The binder covers a compact, largely helical patch of the large ribosomal subunit protein uL23 from Mycoplasmoides gallisepticum. The patch joins the target's N-terminal residues to the end of a later helix and the loop leaving it, offering both nonpolar side chains and exposed backbone. The binder is a nanobody, numbered sequentially along its chain rather than by an antibody scheme.

Target sequence: MQITDVLIKPILTEKTYGIMMSEPRKYTFLVNAKANKNYIKQAFKAIYGVTPIAVNTKIKKPARVRTGTQNPGYSRLEKIAIITVPFGVEVAITGEKPEPKEESSSKK

Starting nanobody: QVQLQESGGGLVQAGGSLRLSCAVSGITVSDYPMYWYRQAPGKQRELVAIIYILGRIEYADSAKGRFTISRDNTKNTVYLQMDNLKPEDTAVYYCNAEDLPDSYWGQGTQVTVSS

Predicted starting complex, target first:
């Protein structure tokens, strides 16, 4: 699975915005349903350069796709990941141009 | 078919500078975290620098302040500018693109720093 296939898009709702403003910050993504937590963690680091301290996943139920003809179906399974970053760390998850931060390395 | 080709190595006196290049084909450098590693004889391979997909950069302690990683997306190339070189920087330098579970490596370029 390619890194670019793991995180599909950020999920921006009133609820997810609220936890994004919490401390530690939490970011919610639609992720590839085949990606496990370890792959999601590694993909987030590869993209943003920040190692998550937690990844929580949930499966979104397939939506029933109504067919007026004979096409049976459900939408694909969707997996949602809530990604927690270290205290004091903020990540720009929108499509902004990144600039190297001088600091953000936390002690380990 | 992915290829990473390092160049720009050579022999240089202590205090000198070299610029390494990693020309990449088969993938787009901005879609992958890009790494420079080095391996001196008799030592384990060690990380030198990383540029992450969205441009955040990290350096190993031995490289901070002397080395600069960059990339040129129009040339699909990653660079390592090495300044104030020391004999302990003598190693084979490798370019690496990480794509889980796969990883792509170049063949390396020799850097030799004489005192």
């Amino acid at each position: 699975m390619q890194i670019t296939d793991v995180l599909i898009k950020p999920i921006l709702t009133e609820k997810t915005y609220g936890i994004m403003m919490s401390e530690p910050r939490k970011y919610t993504f639609l992720v590839n349903a085949k990606a496990n937590k370890n792959y999601i963690k590694q993909a987030f680091k590869a993209i943003y350069g920040v190692t998550p301290i937690a990844v929580n996943t949930k499966i979104k139920k397939p939506a029933r796709v109504r067919t007026g003809t004979q096409n049976p179906g459900y939408s694909r399974l969707e997996k949602i990941a809530i990604i927690t970053v270290p205290f004091g760390v903020e990540v720009a998850i929108t499509g902004e141009k990144p600039e190297p931060k001088e600091e953000s390395s936390s002690k380990k | 078919q992915v290829q990473l080709q390092e160049s720009g190595g050579g022999l240089v006196q202590a205090g000198g500078s070299l610029r390494l290049s990693c020309a990449v084909s088969g993938i787009t450098v901005s879609d992958y975290p890009m790494y420079w590693y080095r391996q001196a004889p008799g030592k384990q391979r060690e990380l030198v620098a990383i540029i992450y997909i969205l441009g955040r950069i990290e350096y190993a302690d031995s490289a901070k302040g002397r080395f600069t990683i960059s990339r040129d997306n129009t040339k699909n190339t990653v660079y390592l500018q090495m300044d104030n070189l020391k004999p302990e920087d003598t190693a084979v330098y490798y370019c690496n693109a990480e794509d889980l579970p796969d990883s792509y490596w170049g063949q390396g370029t020799q850097v030799t720093v004489s005192s």

At the outset, the binder's CDR2 lies along target K45 to G49, while CDR1 and CDR3 meet target Q2, I3, T4, Q42 and A46 between them. Each variant is compared with the parent sequence, meaning the best design up to that point. All structures here are modeled, so every effect on binding is a prediction, not a measurement.

## P33S and E98N

With P33S in CDR1 and E98N in CDR3, the variant underperforms the parent sequence in silico by a wide margin. Binder P33 rests against target I3 and A46, whereas binder E98 only grazes I3 and Q42. The variant cannot be placed reliably on the target. Trading a rigid, nonpolar ring for serine is a plausible cause, but the substitutions are not separated.

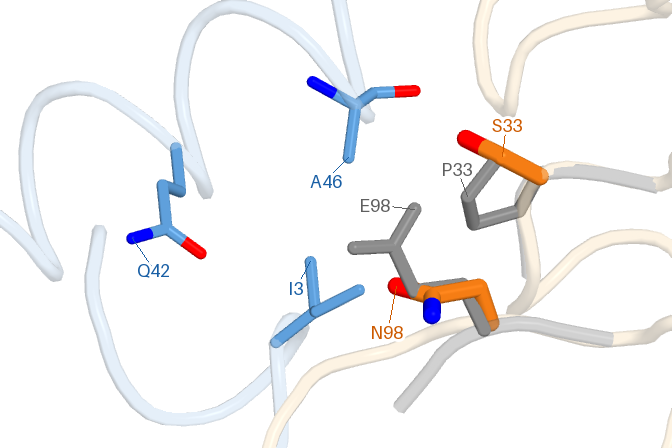
P33S and E98N overlaid on the parent pose near target I3, Q42 and A46, with old side chains gray, new ones orange and target residues blue. Dashes in these pictures mark polar contacts in a single prediction; the description keeps to bonds found in a majority of the models.

## I57L

The CDR2 substitution I57L performs on a par with the parent sequence in silico. Neither isoleucine nor leucine keeps a lasting contact with the target, which fits the neutral result, although the binder settles a little differently. Isoleucine stays.

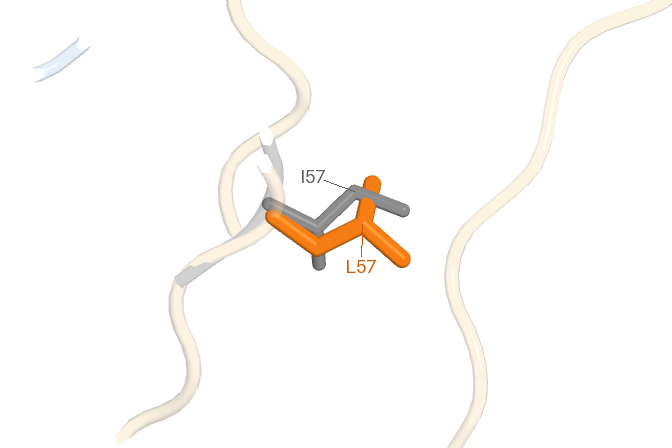
I57L, with the old binder overlaid on the new pose and no target residue near enough to draw.

## P33K

On its own, P33K underperforms heavily in silico. A long, charged side chain replaces the proline that sits against target I3 and A46, and no dependable binding mode emerges. This isolates position 33 as sensitive. Lysine probably suits that nonpolar spot poorly, and losing proline may also loosen CDR1.

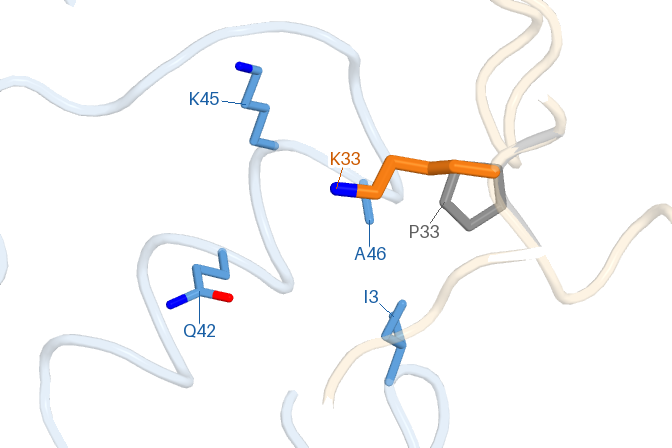
P33K overlaid on the parent pose, with target I3, Q42, K45 and A46.

## P33E and G55R

Pairing P33E with G55R in CDR2 gives a variant that greatly underperforms in silico. Binder G55 has no persistent target contact, and the variant's placement is too uncertain to assign new ones. Serine, lysine and glutamate at position 33 all accompany large losses, suggesting a need for proline's shape or nonpolar surface rather than a particular charge. G55R may add a cost of its own.

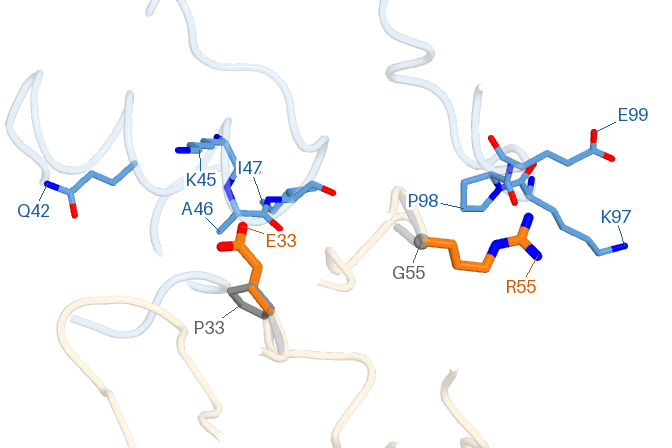
P33E and G55R overlaid on the parent pose, with target residues including Q42, K45, A46 and I47.

## D99I and L100I

The CDR3 variant carrying D99I and L100I underperforms in silico. In the parent sequence, D99 lies against target Q2 and hydrogen-bonds to the backbone of I3, while L100 contacts I3 and Q42. The variant's position is unresolved. Isoleucine has no side-chain group to replace aspartate's hydrogen bonding, and adjacent β-branched residues could reshape the loop, so either substitution may be responsible.

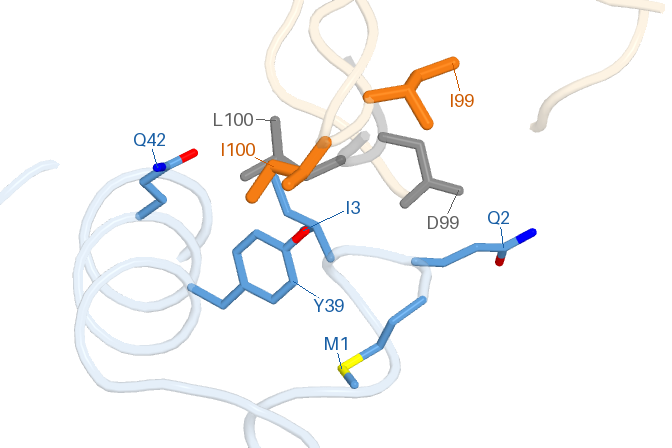
D99I and L100I beside target M1, Q2, I3, Y39 and Q42.

## G55T and R56K

Together, G55T and R56K underperform markedly in silico. Binder R56 leans on target G49 and hydrogen-bonds to its backbone, but the variant finds no trustworthy orientation. Lysine keeps the charge while lacking arginine's reach and flat hydrogen-bonding group. Alternatively, the CDR2 turn may need glycine's flexibility, since both variants replacing G55 fare badly, though neither changes it alone.

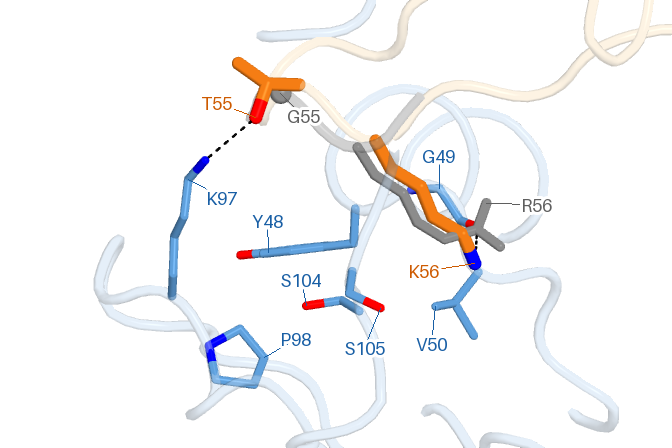
G55T and R56K near target residues including Y48, G49 and V50.

## Y32L and L54F

Combining Y32L in CDR1 with L54F in CDR2 yields a variant that underperforms substantially in silico. Binder Y32 merely brushes target Q2. L54 is more involved, forming a backbone-to-backbone hydrogen bond with target I47 and nestling against I47, Y48 and P98. The variant has no well-defined placement. A rigid phenyl ring may disturb that close fit, although Y32L could also unsettle CDR1.

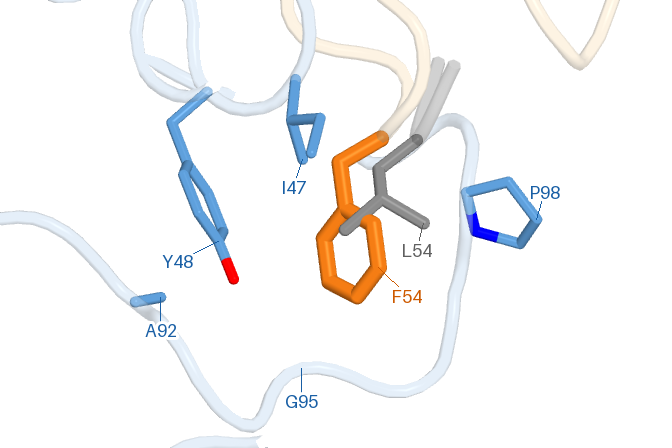
L54F beside target residues including I47, Y48 and P98.

## L100F and P101Y

With L100F and P101Y in CDR3, the variant outperforms the parent sequence in silico. Where leucine meets target I3 and Q42, F100 also reaches Q2, V6 and Y39. Proline at 101 only skims target Y39, whereas tyrosine lies against it and forms a hydrogen bond. The binder repositions as well. The aromatic pair appears to cover more of the surface between the target's N-terminus and helix, though the credit cannot be divided here. Both substitutions enter the parent sequence.

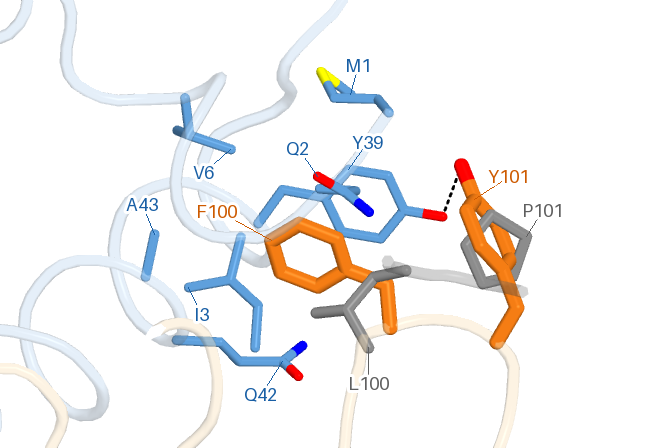
L100F and P101Y with target residues including Q2, I3, V6, Y39 and Q42.

## I53F and E98L

The combination of I53F in CDR2 and E98L in CDR3 underperforms severely in silico. Binder I53 fits against target I3, A46 and I47, and its backbone hydrogen-bonds to that of A46. Binder E98 is only marginally in contact with I3. With no credible placement for the variant, crowding by phenylalanine is one possible explanation, and an effect of E98L on CDR3 is another.

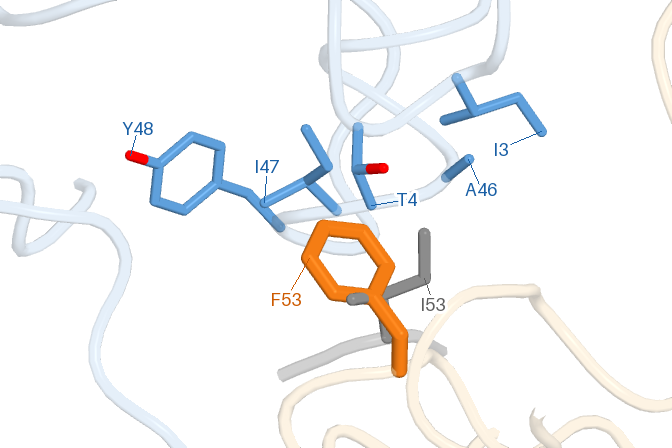
I53F overlaid on the parent pose, with target I3, T4, A46, I47 and Y48.

## L54E and Y101M

L54E with Y101M underperforms the parent sequence by far in silico. Glutamate brings a charge to the position facing target I47, Y48 and P98, while methionine lacks the ring and hydroxyl that Y101 presents to target Y39. The modeled complex becomes uncertain. Both CDR2 and CDR3 contacts are altered, so neither substitution can be singled out.

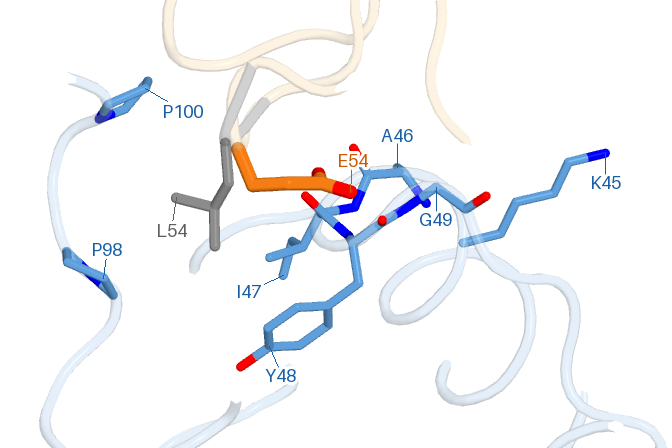
L54E overlaid on the parent pose, with target residues including I47, Y48, G49 and P98.

## D31N

The single CDR1 substitution D31N outperforms in silico. Aspartate and asparagine both rest against target T4, and the binder's orientation adjusts. The contacts do not explain the gain, but a neutral amide may be cheaper to shield from water than a carboxylate of similar size. N31 is carried forward.

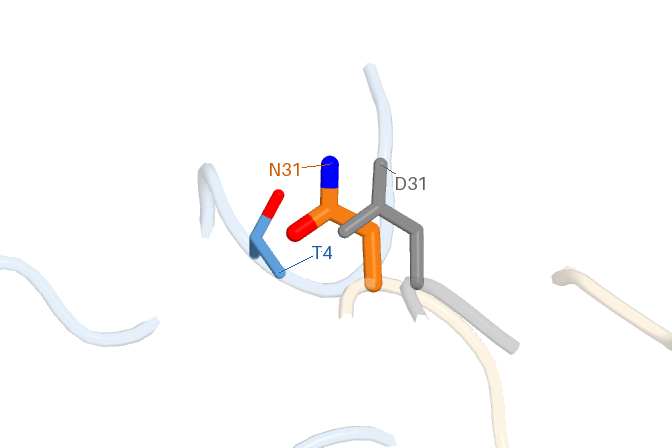
D31N beside target T4.

## V29I and D102N

Adding V29I in CDR1 and D102N in CDR3 produces a variant that outperforms the parent sequence in silico. Neither position holds a stable target contact before or after, although the binder moves. Any benefit is presumably indirect, perhaps through loop packing or the removal of a charge, and cannot be assigned to one substitution. Both are kept.

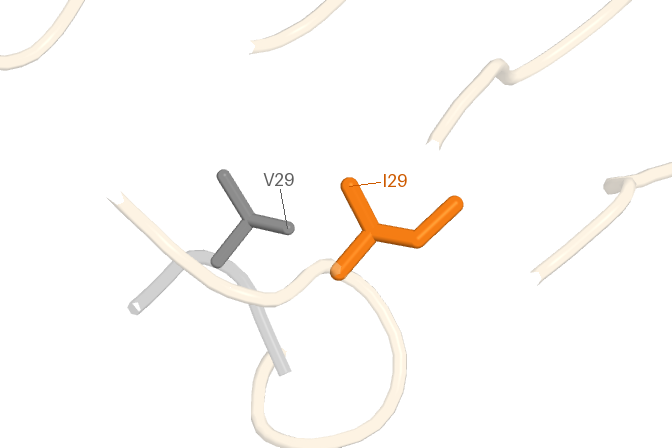
V29I, with no target residue close enough to be shown.

## I53P and Y101H

A variant bearing I53P and Y101H strongly underperforms in silico. Binder I53 contacts target A46 and I47 and shares a backbone hydrogen bond with A46, while Y101 engages target Y39. No reliable arrangement is found for the variant. Proline lacks a backbone NH and restricts the chain, which could disrupt CDR2, and the shorter histidine may not reproduce tyrosine's hydrogen bond.

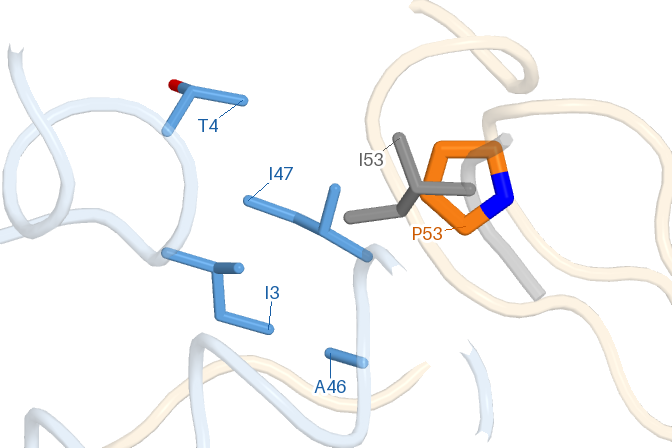
I53P near target I3, T4, A46 and I47.

## Y52G and F100A

Y52G in CDR2 together with F100A underperforms drastically in silico. Binder Y52 covers target K45, A46 and G49, and F100 by now spans M1, Q2, I3, V6, Y39 and Q42. Removing both rings leaves the binder without a defined position, probably because so much contact surface disappears. Their separate contributions remain unknown.

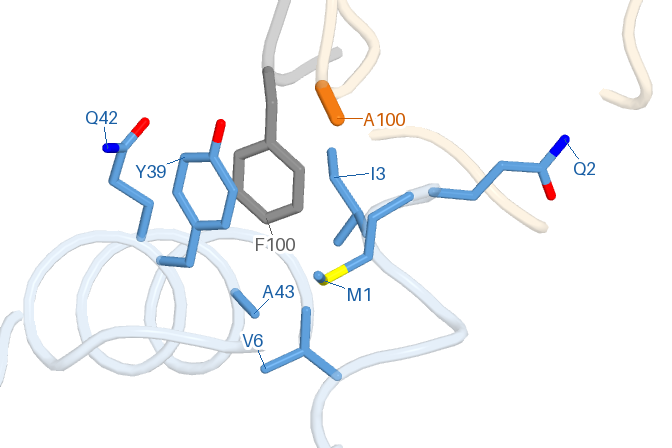
F100A overlaid on the parent pose, with target residues including M1, I3, V6, Y39 and Q42.

## F100L

Reverting position 100 with F100L underperforms in silico. In a readjusted complex, leucine still meets target I3, Y39 and Q42 but no longer reaches M1, Q2 or V6. Because Y101 is unchanged, this shows that phenylalanine contributes in its own right, apparently because its broad ring reaches farther across the target's N-terminus. F100 stays.

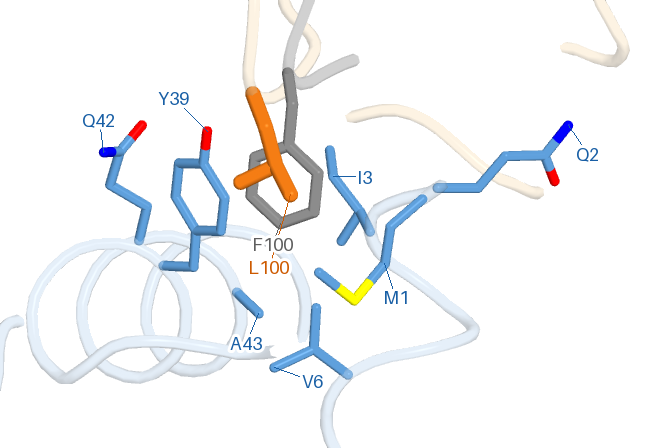
F100L with target residues including M1, Q2, I3, V6, Y39 and Q42.

## I57Q and E58D

The CDR2 substitutions I57Q and E58D roughly match the parent sequence in silico. Position 57 remains out of regular contact, and either acid at 58 only just reaches target G49. The binder shifts and F100 loses touch with target M1, without an evident net cost. Neither substitution is adopted.

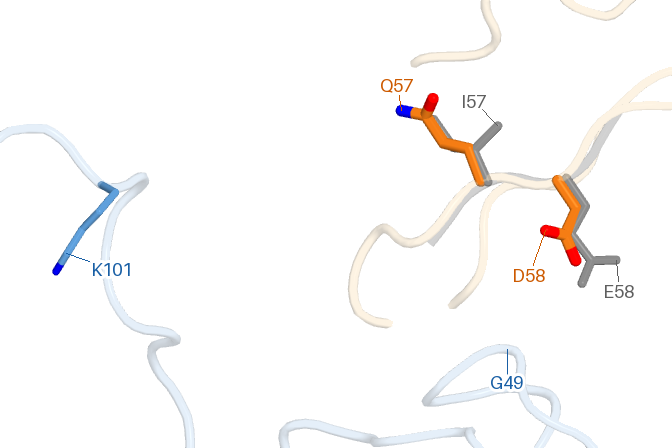
I57Q and E58D near target G49 and K101.

## What the target favors

The best design carries V29I, D31N, L100F, P101Y and D102N. It far outperforms the starting nanobody in silico, and its interface is predicted with confidence.

Final sequence: QVQLQESGGGLVQAGGSLRLSCAVSGITISNYPMYWYRQAPGKQRELVAIIYILGRIEYADSAKGRFTISRDNTKNTVYLQMDNLKPEDTAVYYCNAEDFYNSYWGQGTQVTVSS

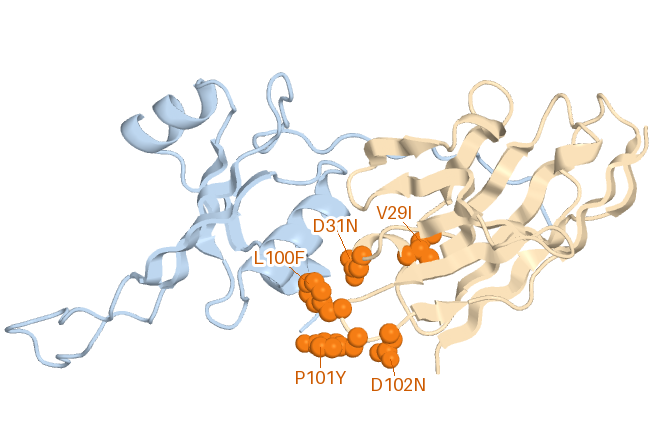
The final complex, with the target pale blue, the binder pale orange and side chains that differ from the start as orange spheres.

The predictions favor a binder that holds both the target's helix end and the surface beside its N-terminus. At the helix end, binder I53 and L54 form backbone hydrogen bonds with target A46 and I47, flanked by the ring of Y52 and by R56 bonding to the backbone of target G49. Medium-sized aliphatic side chains at 53 and 54, with glycine at 55, are the safest choices, although all evidence for this stretch comes from paired substitutions. Binder P33 adds a compact nonpolar contact with target A46.

Toward the N-terminus, the models prefer phenylalanine at 100, spanning target I3, V6, Y39 and Q42, with tyrosine at 101 hydrogen-bonding to Y39. Opposite target T4, neutral asparagine at 31 is favored over aspartate. I29 and N102 are worth retaining as a pair despite lacking stable contacts, while 57 and 58 tolerate the changes tried.

The predictions argue against polar or charged replacements for P33 and smaller side chains at 100. Less directly, they discourage aromatic bulk at 53 or 54, proline at 53, an acid at 54, and stripping the ring from 52.